Researcher: The target is a bacterial DUF1801 domain-containing protein, and the binder is a nanobody.

Target sequence: MTDNQKTDVDAFLRDTQLVSPENHALIIAIRDMFRKADASFGETIKYGGLVFMSGKDLVGGIFVYRKHLSIEFSVGAGFADPDGFLEGKGKHRRHLKIRTMADLEAKKVATYIAQTVPETGAP

Starting design: QVQLQESGGGLVQAGGSLRLSCAASGSTDNIRSMGWYRQAPGKEREFVAAIYWLGQTEYADSVKGRFTISRDNAKNTVYLQMNSLKPEDTAVYYCAVQPGEDDPVFYWGQGTQVTVSS

Predicted starting complex, target first:
């Protein structure tokens, strides 16, 4: 249910703030970037992270590991990546590893998040 | 490589409790989640519970309210506290590390038998 999904996200963010204020700040900043890219993205908690949905399709997510945070892109293999910041060995998925707030600008995170929005026609 | 060692299985009467343990060793820095799956004879392996690095938990509907997954402060061991056990909980229980961003495969323990008698 949409209300239950909103409640789950609120609880996740509240708990993250208590456990890891540094990761909480990163998650909020990245969430804002996704919302600016497409205000219609759905949000829910899956696989222990905050994920973004286009309809029923998961387009990206934010996942915390022991020493870093990753922004995962479901179809990141198709993204423009001129600086080579995307990592991953899968057929479709790619990710960015983030350790600090400064990494958000240094790795041009907003430009990758913008690519999660479907395009009309060729780039 | 990640190695997983389960313990704590056994025979118990319906309504009883068991606590499973799983210790992880090896290359553990890229672990996002650890969890438990189970497989009854003639059935597919099914999800039971998972715990994620930030402490979020997930449970299969069939075990919610009866099973609790937790992680110790040393971060290398997860537990499954199984209360109010039913005969349908009888299965081999497997500790698992779910696929991570750099490693697309599950890592599995050897399994521990849980048998719940009437």
């Amino acid at each position: 249910m949409t209300d239950n999904q909103k409640t789950d996200v609120d609880a996740f963010l509240r708990d993250t703030q208590l456990v890891s204020p540094e990761n909480h700040a990163l998650i909020i900043a990245i969430r804002d970037m996704f919302r600016k890219a497409d205000a219609s993205f759905g949000e829910t908690i899956k696989y222990g992270g905050l994920v973004f949905m286009s309809g029923k399709d998961l387009v990206g997510g934010i996942f915390v590991y022991r020493k870093h945070l990753s922004i995962e892109f479901s179809v990141g293999a198709g993204f423009a990546d001129p600086d080579g910041f995307l990592e991953g060995k899968g057929k479709h998925r790619r990710h960015l590893k983030i350790r600090t707030m400064a990494d958000l600008e240094a790795k041009k995170v907003a430009t990758y998040i913008a690519q999660t929005v479907p395009e009309t026609g060729a780039p | 490589q990640v190695q997983l060692q389960e313990s704590g299985g056994g025979l118990v009467q319906a309504g009883g409790s068991l606590r499973l343990s799983c210790a992880a060793s090896g290359s553990t820095d890229n672990i996002r989640s650890m969890g438990w799956y189970r497989q009854a004879p003639g059935k597919e392996r099914e999800f039971v519970a998972a715990i994620y690095w930030l402490g979020q938990t997930e449970y299969a509907d069939s075990v919610k309210g009866r099973f609790t997954i937790s992680r110790d402060n040393a971060k290398n061991t997860v537990y499954l506290q199984m209360n109010s056990l039913k005969p349908e909980d009888t299965a081999v229980y497997y500790c698992a590390v779910q696929p991570g961003e750099d490693d697309p495969v599950f890592y599995w323990g050897q399994g521990t038998q849980v048998t719940v008698s009437s």

With residues numbered sequentially along each chain, how does the nanobody sit?

Modeller: Its CDR2 lays Tyr52 on the target's Tyr47 and Gly48, Trp53 on Val64, Tyr65 and Arg66, and Leu54 on Phe12, Thr16 and Val64. In CDR1, Asp29 forms a salt bridge with the target's Arg66, and Arg32 rests on Phe63 and Tyr65. In CDR3, Glu101 hydrogen-bonds to the target's Tyr65, His68 and Ser70, and both it and Asp102 pair with Lys97. All structures and outcomes here are computed rather than measured, by comparing predicted interfaces.

Researcher: What happens with Asp29 to Ser and Gly100 to Ile?

Modeller: The modelled interaction gets weaker, and no reliable pose emerges. Serine cannot keep the salt bridge to the target's Arg66, and isoleucine adds bulk where glycine only grazed the target's Tyr65. Either could be responsible.

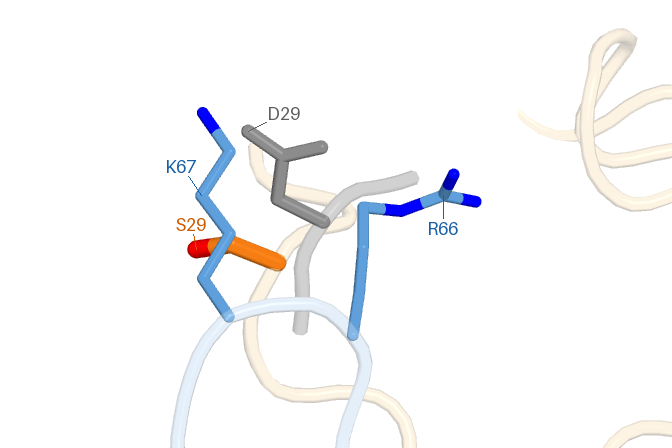
Asp29 to Ser beside the target's Arg66 and Lys67, with the old side chain gray, the new one orange and target residues blue. The close-ups each come from a single predicted structure, whose polar contacts are dashed; the text follows the consensus of the predictions, so the two can differ.

Researcher: And Tyr52 to Val with Trp53 to Leu?

Modeller: That is a far poorer predicted binder, with no dependable placement. Both rings covered target surface, from Tyr47 and Gly48 across to Val64 through Arg66, and smaller aliphatic side chains probably cannot span it.

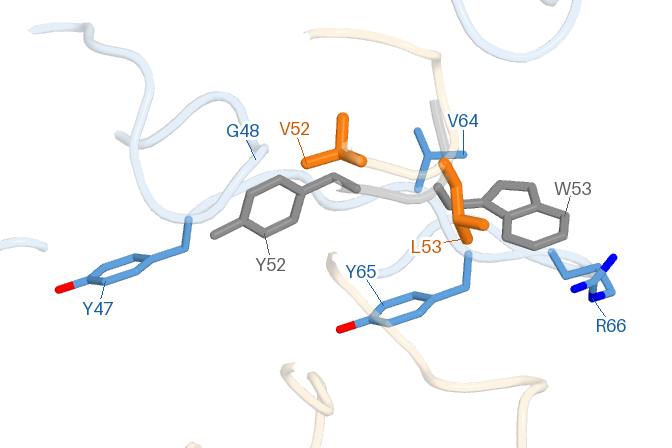
Tyr52 to Val and Trp53 to Leu near the target's Tyr47, Gly48, Val64, Tyr65 and Arg66.

Researcher: How about Asp29 to Trp with Trp53 to Thr?

Modeller: The modelled interaction gets much weaker, and the pose is uncertain. The target's Arg66 loses both its acidic partner and the ring beside it, which a tryptophan at 29 apparently cannot make up for.

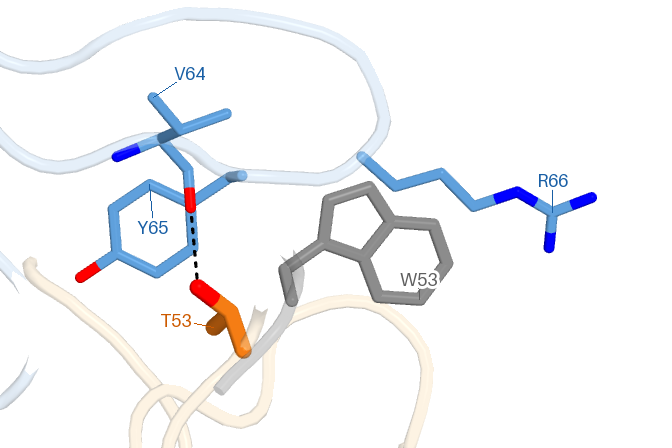
Trp53 to Thr beside the target's Val64, Tyr65 and Arg66.

Researcher: What about Tyr52 to Met and Trp53 to His?

Modeller: This too is a much poorer predicted binder, without a settled pose. Flexible methionine and the small, polar histidine ring seem poor substitutes for two broad aromatic faces. The starting design remains the current lead.

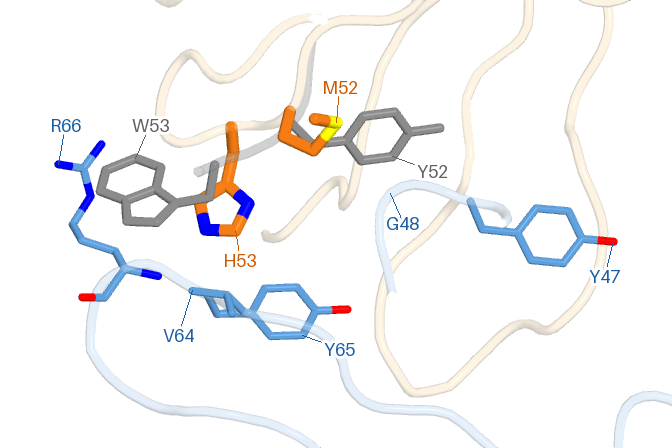
Tyr52 to Met and Trp53 to His near the target's Tyr47, Gly48, Val64, Tyr65 and Arg66.

Researcher: What do Leu54 to Ala and Gln56 to Tyr do?

Modeller: They give a better predicted binder, which becomes the current lead. Ala54 keeps leucine's contacts with the target's Phe12 and Val64, and its backbone now hydrogen-bonds to Thr16, perhaps because a smaller side chain lets the loop approach that helix. Gln56 only brushed the target's Phe12 and Gly48, whereas Tyr56 packs against the hydrophobic Phe12 and Ile45. The credit cannot be divided between the mutations.

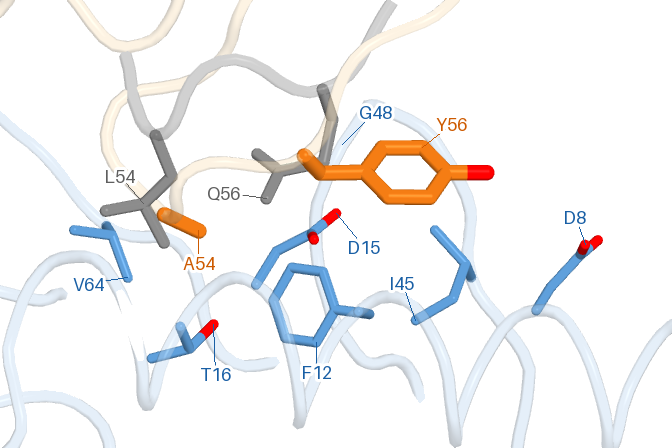
Leu54 to Ala and Gln56 to Tyr with target residues including Phe12, Thr16, Ile45 and Val64.

Researcher: What about Pro99 to Leu, in CDR3?

Modeller: The modelled interaction gets stronger, so Leu99 joins the current lead. Neither residue touches the target consistently, but the neighbours shift. The binder's Glu101 gains a backbone hydrogen bond to Arg93, and Asp102 trades its salt bridge with Lys97 for contact with Gly88 and a hydrogen bond to the Lys89 backbone. Removing proline's constraint may let CDR3 settle against that target loop.

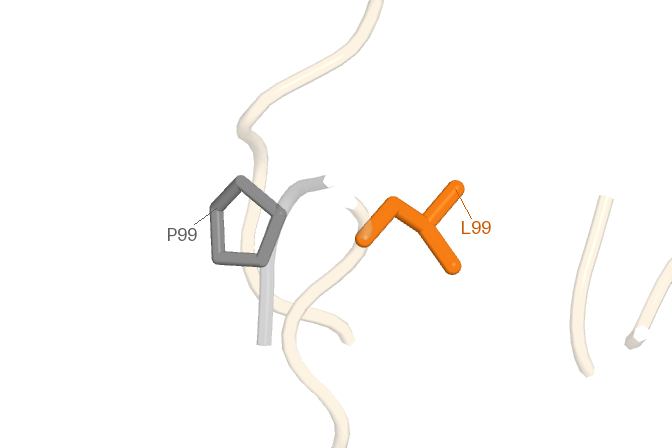
Pro99 to Leu, with no target residue close enough to be drawn.

Researcher: And Trp53 to Ser by itself?

Modeller: Predicted binding is far weaker. Serine still touches the target's Val64 and Tyr65 but no longer reaches Arg66, which swaps a hydrogen bond with the binder's Thr28 for one with Asn76. This trial isolates position 53 and suggests that the large indole surface matters.

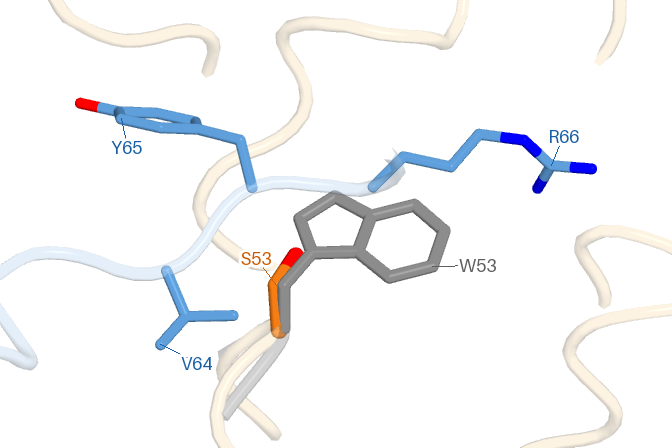
Trp53 to Ser beside the target's Val64, Tyr65 and Arg66.

Researcher: How does Arg32 to Glu with Trp53 to Phe fare?

Modeller: It is a far poorer predicted binder. In the current lead, Arg32 lies on the target's Phe63 and Tyr65 and hydrogen-bonds to the latter; glutamate keeps only the Tyr65 packing. Phe53 meets the same residues as tryptophan, though with a smaller ring. The cost could come from that, from the charge reversal at 32, or from both.

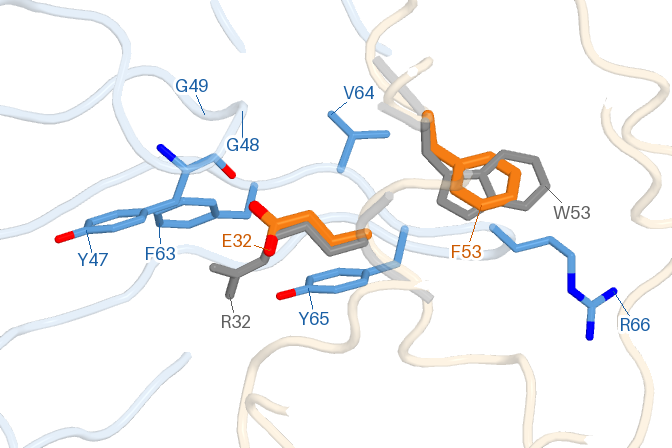
Arg32 to Glu and Trp53 to Phe with target residues including Phe63, Val64, Tyr65 and Arg66.

Researcher: What does Gly55 to Tyr do?

Modeller: It weakens the modelled interaction. Glycine hardly touched the target's Asp15 and Val19, and tyrosine does rest on Val19. However, the binder's Ala54 loses its hydrogen bond to Thr16, Thr28 loses its bond to Arg66, and CDR3's backbone bonds rearrange. The ring may nudge CDR2 out of its close fit.

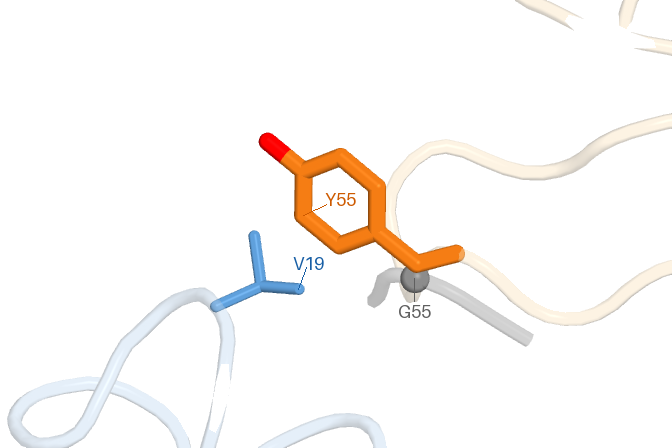
Gly55 to Tyr beside the target's Val19.

Researcher: And Arg32 to Asn with Val105 to Thr?

Modeller: The result is a better predicted binder and becomes the current lead. Asn32 gives up arginine's contacts with the target's Phe63 and Tyr65, and its short, neutral amide hydrogen-bonds to the Tyr47 backbone instead. Position 105 has no lasting target contact either way. The binder also loses Thr28's bond to Arg66 and Glu101's salt bridge with Lys97, so the contacts do not fully explain the gain, and neither mutation can claim it alone.

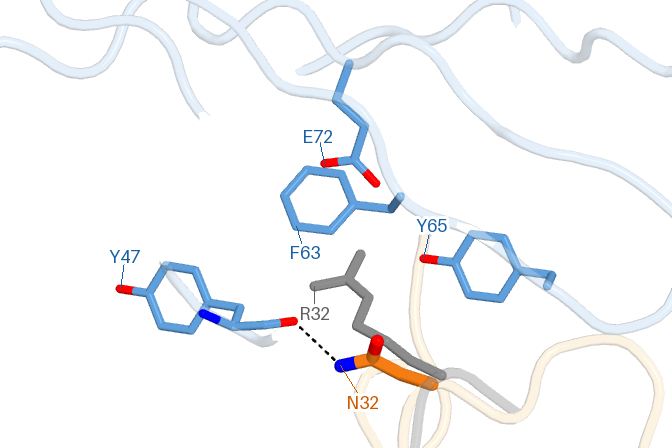
Arg32 to Asn near the target's Tyr47, Phe63, Tyr65 and Glu72.

Researcher: What about Gly100 to Arg?

Modeller: The modelled interaction gets far weaker. Where glycine merely skimmed the target's Tyr65, arginine lies on Tyr47 and Phe63 and forms a salt bridge with Glu72. But it also brings positive charge close to the target's Arg93. The binder's Glu101 loses its backbone bonds to Tyr65 and Arg93, and Asn32 loses its bond to Tyr47. The new contacts appear to displace more valuable ones.

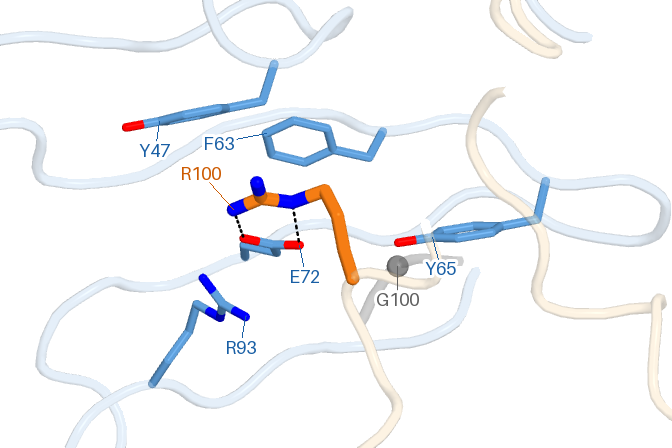
Gly100 to Arg among the target's Tyr47, Phe63, Tyr65, Glu72 and Arg93.

Researcher: How about Asp29 to Thr with Tyr56 to Arg?

Modeller: That makes a much poorer predicted binder, which cannot be placed reliably. Asp29 paired with the target's Arg66 and touched Lys67, while Tyr56 covered Ala11, Phe12 and Ile45. Removing an acid from a basic patch and putting a charge on a hydrophobic one could each be costly.

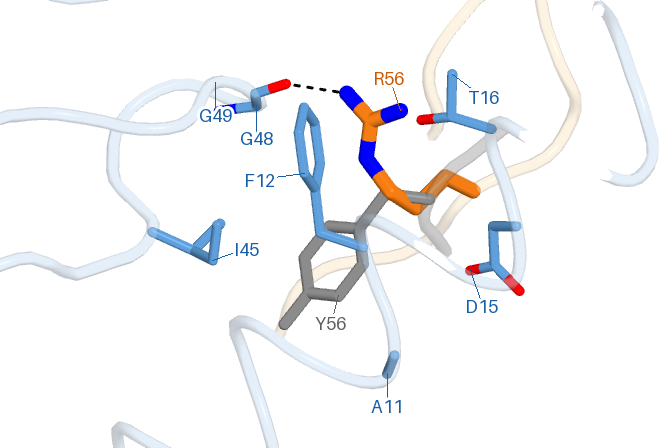
Tyr56 to Arg with target residues including Ala11, Phe12 and Ile45.

Researcher: And Ala54 to Val with Glu101 to Asp?

Modeller: Predicted binding weakens sharply. Val54 packs against the target's Thr16 as leucine did, but loses the backbone hydrogen bond to it. Asp101 retains the contacts with the target's Tyr65, His68, Ser70 and His95, yet loses the bond to Arg93, and its shorter side chain leaves a negative charge near Glu72. Both changes plausibly contribute.

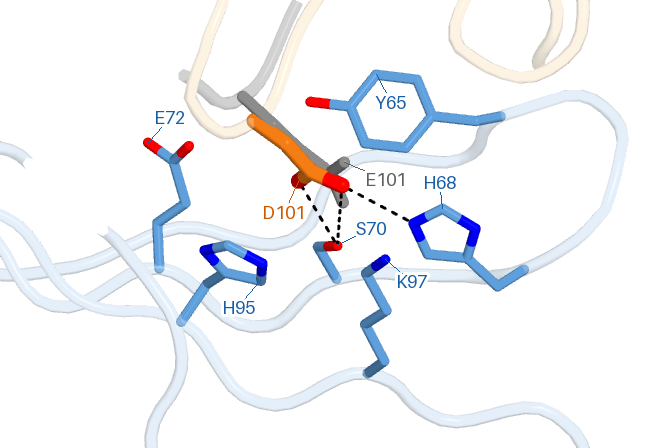
Glu101 to Asp among the target's Tyr65, His68, Ser70, Glu72, His95 and Lys97.

Researcher: What happens with Gly100 to Pro?

Modeller: It is a far poorer predicted binder. Proline packs against the target's Tyr65, and the binder's Glu101 regains its salt bridge with Lys97. However, Glu101 again loses its backbone bonds to Tyr65 and Arg93, and Asn32 moves from the target's Tyr47 to Val64 and Tyr65. The rigid ring probably reshapes the loop.

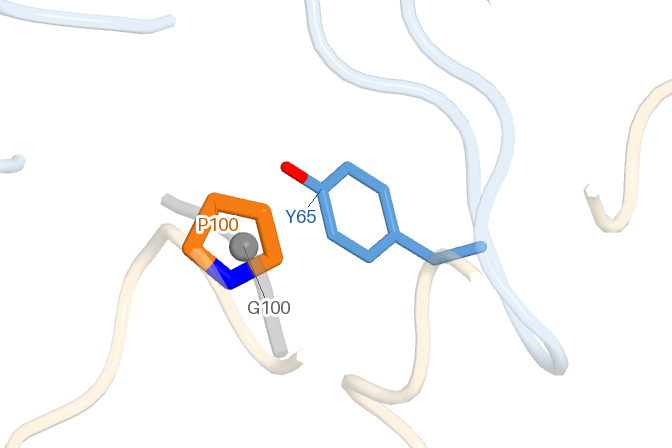
Gly100 to Pro beside the target's Tyr65.

Researcher: And Gly100 to Ser?

Modeller: Here too the modelled interaction gets much weaker. Serine rests on the target's Tyr65, and the binder's Ile31 gains a backbone bond to Arg66, but Tyr56 leaves Ala11. As with arginine and proline, Glu101's backbone bond to Tyr65 and Asn32's bond to Tyr47 both disappear. Since such different residues share this effect, the position probably needs glycine's lack of a side chain or its backbone freedom.

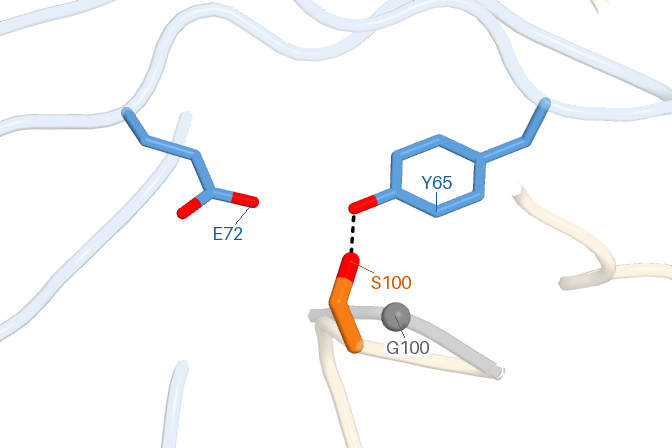
Gly100 to Ser near the target's Tyr65 and Glu72.

Researcher: What about Ala54 to Tyr with Thr57 to Tyr?

Modeller: The pair gives a far poorer predicted binder with no trustworthy pose. Ala54 fitted against the target's Phe12, Thr16 and Val64, where a tyrosine may be too large. Thr57 only grazed the target's Asp15, but its replacement could also contribute.

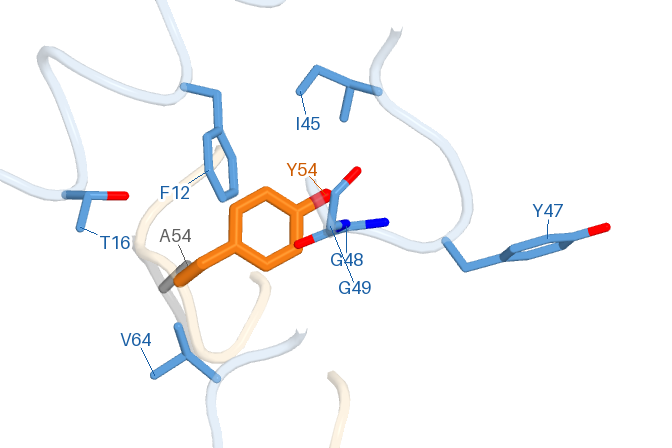
Ala54 to Tyr, laid onto the earlier design's pose, with target residues including Phe12, Thr16 and Val64.

Researcher: Which design comes out best overall?

Modeller: The one carrying Arg32 to Asn, Leu54 to Ala, Gln56 to Tyr, Pro99 to Leu and Val105 to Thr. It is a far better predicted binder than the start, and its interface is modelled with confidence.

Final design: QVQLQESGGGLVQAGGSLRLSCAASGSTDNINSMGWYRQAPGKEREFVAAIYWAGYTEYADSVKGRFTISRDNAKNTVYLQMNSLKPEDTAVYYCAVQLGEDDPTFYWGQGTQVTVSS

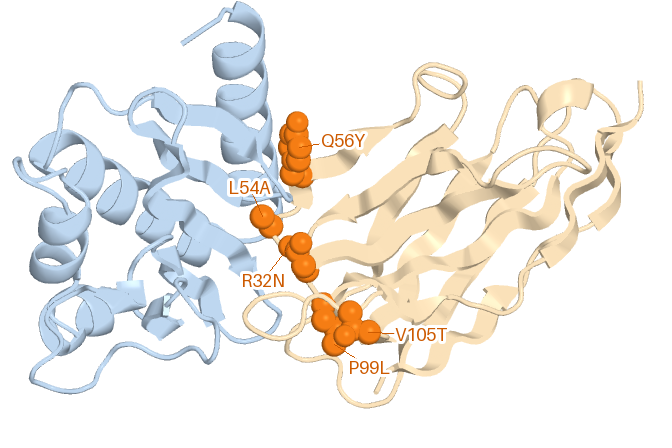
The whole final complex, with the target pale blue, the binder pale orange and side chains that differ from the start as orange spheres.

Researcher: So what does this target want from a binder?

Modeller: The predictions favor an aromatic CDR2: Trp53 across the target's Val64, Tyr65 and Arg66, Tyr52 on Tyr47 and Gly48, and Tyr56 on Ala11, Phe12 and Ile45. Between them, small residues at 54 and 55 seem to let the backbone reach the target's Thr16. In CDR1 they favor an acid at 29 facing Arg66 and a neutral amide at 32 for the Tyr47 backbone. In CDR3 they favor leucine over proline at 99, glycine at 100, and Glu101 bonded to the target's Tyr65, His68, Ser70 and Arg93, with Asp102 against Gly88 and Lys89.

The evidence is most direct for positions 53, 55, 99 and 100, since the others changed only in pairs or not at all. The predictions argue against shrinking Trp53, adding bulk at 54 or 55, replacing Gly100, and gaining side-chain contacts at the expense of the hydrogen bonds that seat the loops.